Q: The target is a Rap1a immunity protein domain-containing protein from Alphaproteobacteria, possibly just one domain of it, and the binder is an antibody Fv.

Target sequence: MRSVLIAAIATAGITGAAQADNYKAMDLMSPCQEADNSARWGEAAETECEQYINGFVAALKATGNAGAGSMICPPEQNTPDEVRWAFMRWVHQDFSPRREMHASEALMETMKEAFPCN

Starting design: VH: EVQLVESGGGLVKPGGSLKLSCTASGFTFSNYDMSWVRQTPEKRLEWVAFINLNGSIKYYPDTVKGRFTISRDNAENTLYLQMSSLKSEDTAIYYCARELRYSFDYWGLGTTLTVSS VL: DIQMTQSPSSLSASLGGRVTITCKASQDILKFVAWYQHKPGKGPRLLIHYTNRLQPGIPSRFSGSGSGRDYSFSISNLEPEDVATYYCLQSLILYSFGAGTKLELK

Predicted starting complex, target first:
């Protein structure tokens, strides 16, 4: 039932909660970029980047916000690599404001643009 | 096998309009972002339009923004480029290109547009 | 806009030899570089994406490397079918191609 979402009251409550997490897109960008440098240099960064992305995608699926009937259809193969590349590219397309977004908000916008459902 | 076949090129006077088509086969067209890329007479490659898999997002370089419109019909496996206010510098071979991992992994053979007075 | 400065514009090399083509970006492009082979009458062919990842079916004598703004593409053990024009592409911010390098055999 989507008609209740027209009420602006829900958006005001949501905006007040958004400041609890300071992990920004630029904070995720560093390990995600480093993961591609080499196997020797990228092992710890690859783990941090992959774990964040995999947790984000799993949360979208678990809450019914990813897959058929939703706005986002994550890639079926090579998910952490495909999302990482999309994220790095998306942030850099408007770098100054996007690097300051919360990492999860930047990933959400990335997924909407790169992996919409058909 | 992946195939992309462009059509609709021709000779047009400056200020004119033309619509290019690209028919796709050998893959699930609706799963891929698509672009148009052109090769100028000087043999330079220039990207001219992007559309994501469901058509909700489109990008253009400043050189064609406002004059070119990319669109797609996923039911017909067809990509389009509507061009208007054509200039002599739009003369090129126009390629339909499939995007994978932010690269153009398959291209057609191209269709030629000539803009001449 | 990101400019890609490709060099050299042309080169000539012997069968079995090795050539290297470079592209320099006007800013850091985070390894979002692809390399294309283009022969007359055909569409361009993707050889390498994301700096050094070979496309399926592309021989290992093709290679790429680089970081930041500076990227290189090499062909070893040159064969007659390698006669073509080669282009780099950046894809971090929209898309920009290098001007191309025409490869000929001596």
């Amino acid at each position: 039932m989507r008609s209740v979402l027209i009420a602006a009251i829900a958006t005001a409550g949501i905006t007040g909660a958004a400041q609890a997490d300071n992990y920004k897109a630029m904070d995720l960008m560093s390990p995600c970029q480093e993961a591609d440098n080499s196997a020797r240099w990228g092992e710890a960064a690859e783990t941090e980047c992959e774990q964040y992305i995999n947790g984000f995608v799993a949360a979208l699926k678990a809450t019914g916000n990813a897959g058929a009937g939703s706005m986002i259809c994550p890639p079926e193969q090579n998910t952490p690599d495909e999302v990482r590349w999309a994220f790095m590219r998306w942030v850099h397309q408007d770098f100054s404001p996007r690097r300051e977004m919360h990492a999860s908000e930047a990933l959400m916008e990335t997924m909407k643009e790169a992996f919409p459902c058909n | 096998e992946v195939q992309l076949v462009e059509s609709g090129g021709g000779l047009v006077k400056p200020g004119g309009s033309l619509k290019l088509s690209c028919t796709a086969s050998g893959f699930t067209f609706s799963n891929y972002d698509m672009s148009w890329v052109r090769q100028t007479p000087e043999k330079r490659l220039e990207w001219v339009a992007f559309i994501n898999l469901n058509g909700s997002i489109k990008y253009y370089p400043d050189t064609v923004k406002g004059r070119f419109t990319i669109s797609r019909d996923n039911a017909e496996n067809t990509l389009y480029l509507q061009m208007s206010s054509l200039k002599s510098e739009d003369t090129a071979i126009y390629y339909c290109a499939r995007e994978l991992r932010y690269s153009f992994d398959y291209w057609g053979l191209g269709t030629t547009l000539t803009v001449s007075s | 806009d990101i400019q890609m400065t490709q060099s050299p514009s042309s080169l000539s090399a012997s069968l079995g030899g090795r050539v290297t083509i470079t592209c320099k970006a006007s800013q850091d492009i985070l390894k979002f570089v692809a390399w294309y082979q283009h022969k007359p009458g055909k569409g361009p062919r993707l050889l390498i994406h994301y700096t050094n990842r070979l496309q399926p079916g592309i021989p290992s004598r093709f290679s790429g490397s680089g970081s930041g703004r500076d990227y290189s593409f090499s062909i070893s053990n040159l064969e007659p079918e390698d006669v073509a024009t080669y282009y780099c592409l950046q894809s971090l911010i929209l898309y920009s191609f290098g001007a191309g390098t025409k490869l000929e055999l001596k």

Where does the antibody sit?

A: Across a helical face bearing the target's E82, W85, R89 and H92, reaching D36 on one flank and the C-terminal P116 and N118 on the other. Numbering runs sequentially along each chain. All structures and effects here are computed, not measured, by comparing predicted interfaces. Each variant is judged against the parent, the best design so far.

Q: If we introduce VH L53S, in CDR-H2, should we expect the binder to improve?

A: Yes, an improvement is expected, and this becomes the parent. Leucine rests against the target's P116 and N118, whereas serine only grazes P116. New hydrogen bonds link VH N52 to the target's E113 backbone and VH Y59 to its Q93. The smaller side chain may let these neighbours settle closer.

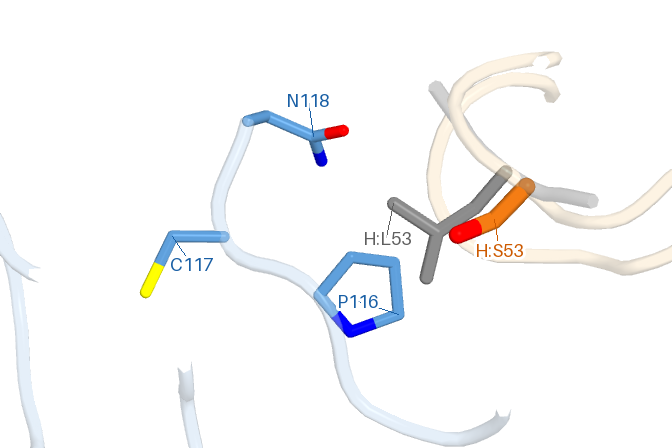
VH L53S near the target's P116, C117 and N118, with the old side chain gray, the new one orange and target residues blue. Only one of the repeated predictions is pictured each time, with dashes for its possible hydrogen bonds; the description keeps to bonds found in a majority of the models.

Q: Rate VL L94V, in CDR-L3: helps, hurts, or neutral?

A: It is predicted to hurt badly, so the parent stays. Both side chains merely brush the target's R89 and Q93, so direct contact explains little. Farther off, VL R53 loses its salt bridge to the target's D36. Valine, shorter and branched near the backbone, may support the loop differently.

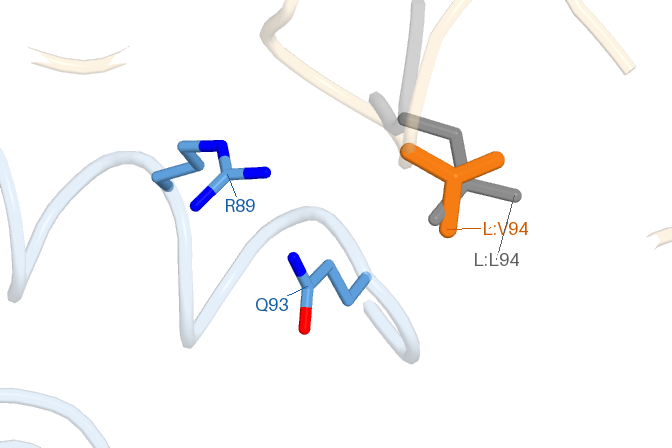
VL L94V with the target's R89 and Q93.

Q: Does VH Y102W, in CDR-H3, together with VL L30F, in CDR-L1, leave affinity intact?

A: No, predicted affinity drops, and the pair is set aside. Tryptophan covers the same target residues as tyrosine: W85, A86 and R89. At VL 30, phenylalanine keeps the target's H92 but trades Q33 for F95. The antibody shifts, and VH R101 gains a salt bridge to the target's D81, while VH S30 and N52 lose hydrogen bonds. This variant alone cannot assign blame to either change.

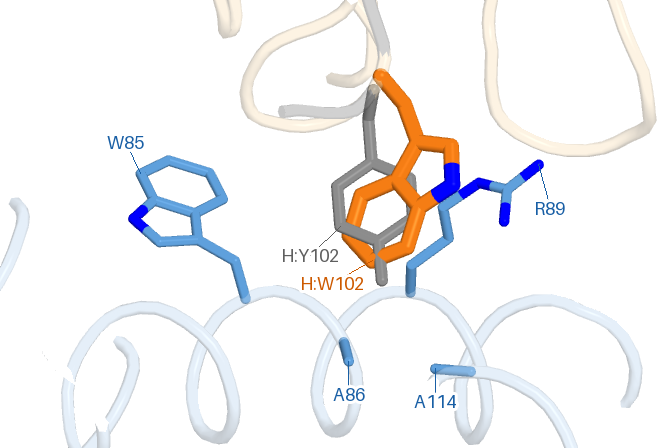
VH Y102W with the target's W85, A86, R89 and A114.

Q: Does the VL L94G variant hold on to the target more tightly?

A: Seemingly not; its predicted grip loosens sharply, and we keep leucine. The variant has no reliable placement on the target. Since leucine scarcely meets the target's R89 and Q93, its job may be to brace CDR-L3, which flexible glycine cannot do.

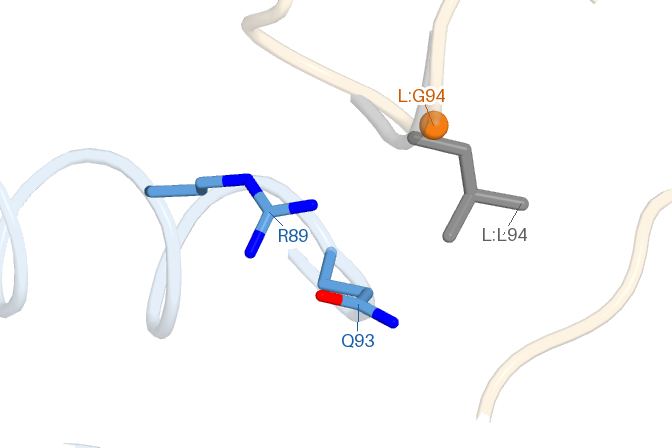
VL L94G, laid onto the earlier design's pose, with the target's R89 and Q93.

Q: With VL L30F alone, does the antibody still hold on as well as before?

A: Yes, and it is predicted to hold far better, making this the parent. Leucine lies against the target's Q33 and H92; phenylalanine sits against H92 and F95, rings that plausibly suit an aromatic partner. The antibody shifts, giving up hydrogen bonds from VH S30 and N52. In exchange, VH N31 bonds to the target's Q77, and VH N54 to its P116 and N118. This points to VH Y102W as the burden in the earlier pair.

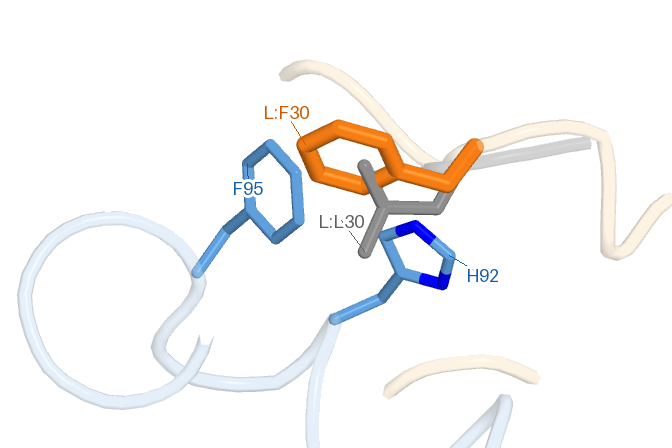
VL L30F, with the old binder laid onto the new pose, beside the target's H92 and F95.

Q: If we introduce VL L92S, in CDR-L3, should we expect an improvement?

A: No, expect a steep decline, so leucine stays. It packs against the target's H92 and Q93 while its backbone hydrogen-bonds to R89 and Q93. With serine, no convincing complex emerges. Serine has the same backbone groups, so the leucine side chain probably holds them in position.

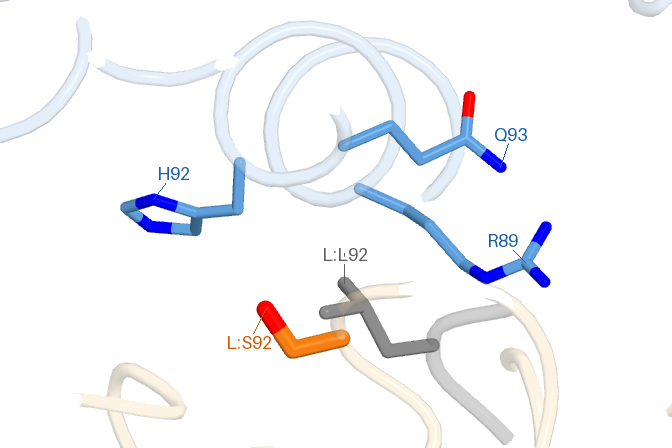
VL L92S with the target's R89, H92 and Q93.

Q: Rate VL F32G, in CDR-L1: helps, hurts, or neutral?

A: It hurts severely in the prediction and is discarded. The ring nestles against the target's W85, M88 and R89, in the middle of the site. Glycine leaves the binding position uncertain, presumably because that largely hydrophobic contact disappears.

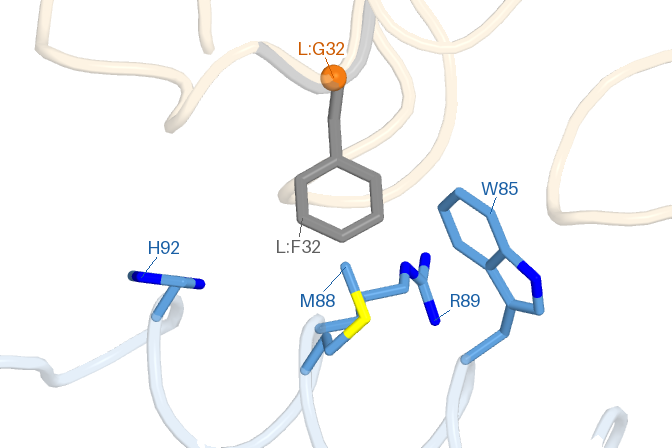
VL F32G, laid onto the earlier design's pose, with the target's W85, M88, R89 and H92.

Q: Does VH N31L, in CDR-H1, combined with VL R53Y, in CDR-L2, leave affinity intact?

A: No, predicted affinity falls a long way, and neither is kept. Leucine cannot make asparagine's hydrogen bond to the target's Q77 and finds no lasting contact. Tyrosine still touches the target's W85 but lacks arginine's salt bridge to D36 and hydrogen bond to the Q33 backbone. VH N54 also swaps its bonds to the target's P116 and N118 for one to C117. Lost polar contacts may be responsible, but the changes cannot be separated.

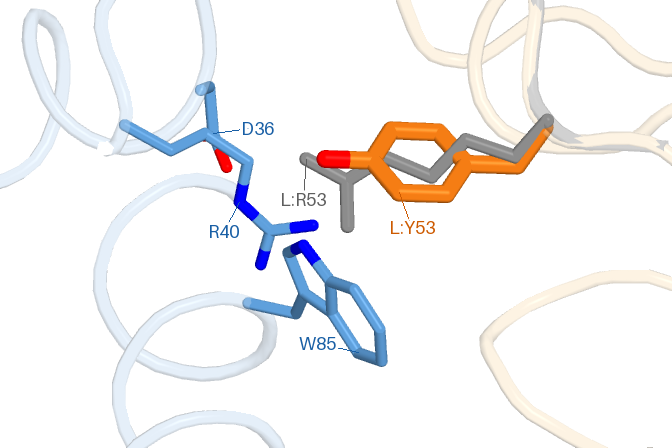
VL R53Y, with the old binder laid onto the new pose, near the target's D36, R40 and W85.

Q: Does the variant with VH S53R and VL R53K hold on more tightly?

A: Seemingly yes; binding is predicted to improve, and both changes enter the parent. VH S53 has no stable contact, while arginine reaches the target's E82 and forms a salt bridge. VL K53 lies against the target's D36 and W85. It gives up arginine's salt bridge and hydrogen bond, but also its close approach to the target's like-charged R84. Either the new charge pair or reduced repulsion could account for the gain.

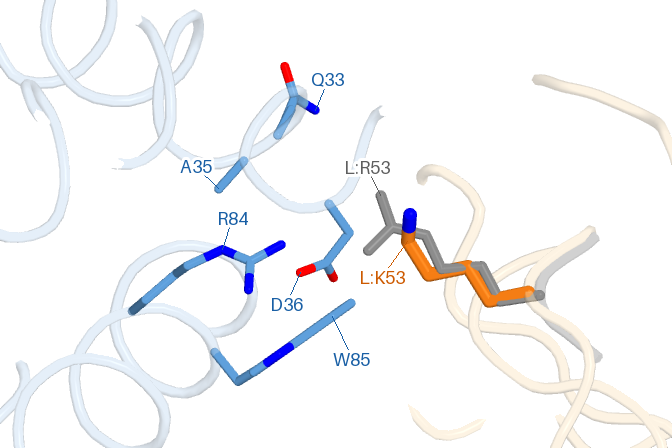
VL R53K with the target's Q33, A35, D36, R84 and W85.

Q: Does the VL F32L variant still hold on as well as before?

A: No, it is predicted to hold far less well, so phenylalanine remains. Leucine keeps the target's R89 but loses W85 and M88, and VL Y50 lets go of the target's Q33 and M88. Taken with the glycine result, this suggests the position needs a broad ring, beyond simply being hydrophobic.

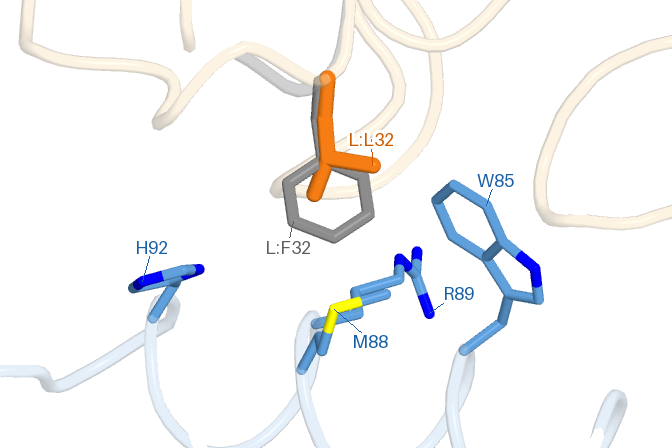
VL F32L with the target's W85, M88, R89 and H92.

Q: If we introduce VH I57L, in CDR-H2, should we expect an improvement?

A: No, expect no meaningful difference, and the parent stands. Both isomers rest on the target's P116, which apparently accepts either shape. VL Y50 loses its hydrogen bond to the target's Q33 at no evident cost.

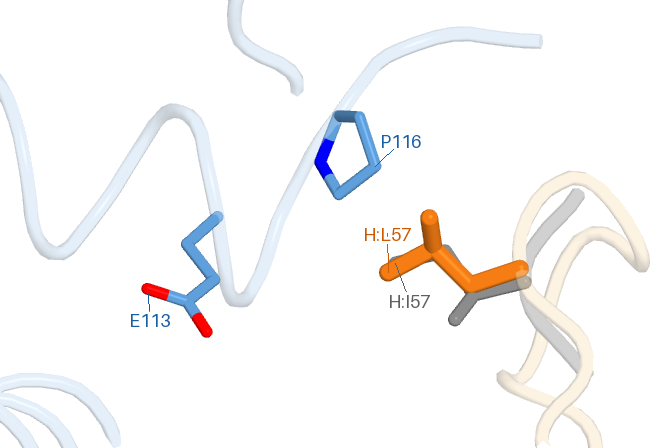
VH I57L with the target's E113 and P116.

Q: Rate VL L94F: helps, hurts, or neutral?

A: Neutral, by prediction, so it is not carried forward. Like leucine, phenylalanine only skims the target's R89. Given the valine and glycine results on an earlier parent, bulk here seems to serve the antibody's own structure.

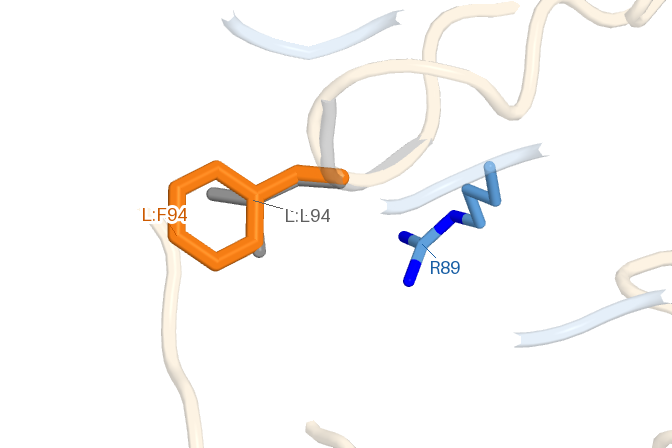
VL L94F with the target's R89.

Q: Does VH Y102W by itself leave affinity intact?

A: No, predicted affinity drops steeply, and tyrosine stays. Tryptophan again meets the target's W85, A86 and R89, but VH contacts rearrange around it. VH R53 leaves the target's E82 for A114 and P116, VH N31 loses Q77, and VH N54 loses its bond to P116. VH S30 regains the target's N118. The larger ring may be too bulky to let VH sit as before.

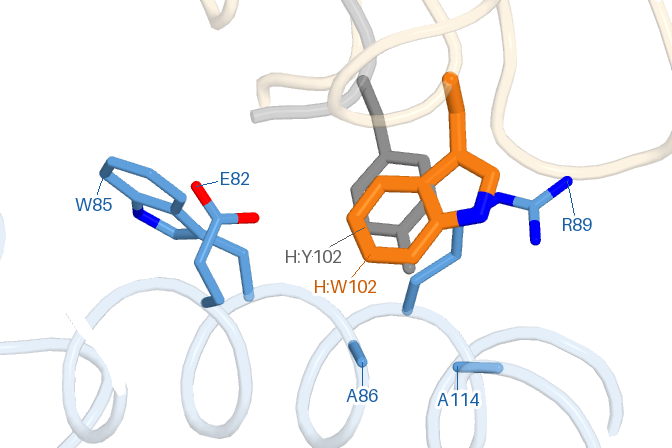
VH Y102W with the target's E82, W85, A86, R89 and A114.

Q: Does the VL F30L variant hold on more tightly?

A: Seemingly not; its predicted grip loosens, so phenylalanine is retained. Leucine touches the target's Q33, M88 and H92 but gives up F95. The antibody shifts, restoring the earlier hydrogen bonds from VH S30 and N52, while VH N31 loses the target's Q77 and VH R53 its E82. The ring thus appears to steer the whole antibody's placement.

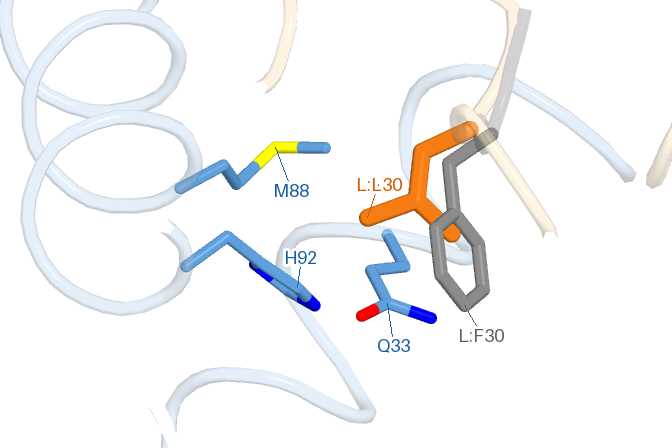
VL F30L, with the old binder laid onto the new pose, beside the target's Q33, M88 and H92.

Q: Which design comes out best overall?

A: The one carrying VH L53R, VL L30F and VL R53K. It is predicted to bind far better than the start, with a confidently modelled interface.

Final design: VH: EVQLVESGGGLVKPGGSLKLSCTASGFTFSNYDMSWVRQTPEKRLEWVAFINRNGSIKYYPDTVKGRFTISRDNAENTLYLQMSSLKSEDTAIYYCARELRYSFDYWGLGTTLTVSS VL: DIQMTQSPSSLSASLGGRVTITCKASQDIFKFVAWYQHKPGKGPRLLIHYTNKLQPGIPSRFSGSGSGRDYSFSISNLEPEDVATYYCLQSLILYSFGAGTKLELK

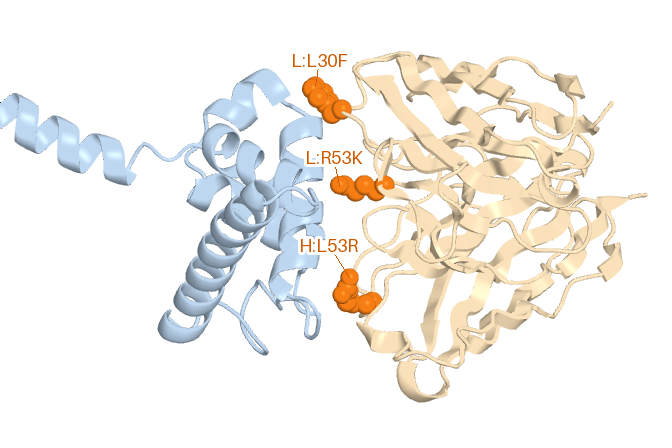
The whole final complex, with the target pale blue, the binder pale orange and side chains that differ from the start as orange spheres.

Q: What does this target want from a binder?

A: The predictions favor well-fitted rings on its helical face: VL F32 against W85, M88 and R89, VH Y102 against W85, A86 and R89, and VL F30 against H92 and F95. In CDR-L3 they favor leucine at VL 92, covering the target's H92 and Q93, and leucine or phenylalanine at VL 94.

Around the rim, the best model pairs VH R53 and R101 with the target's acidic E82 and D81, and VH N31 and N54 with its Q77 and C-terminal loop. VL K53 lies by the target's D36, though its benefit is seen only together with VH R53. Isoleucine or leucine serves at VH 57.

The predictions argue against shrinking VL 30, 32, 92 or 94, enlarging VH 102 to tryptophan, and combining VH N31L with VL R53Y.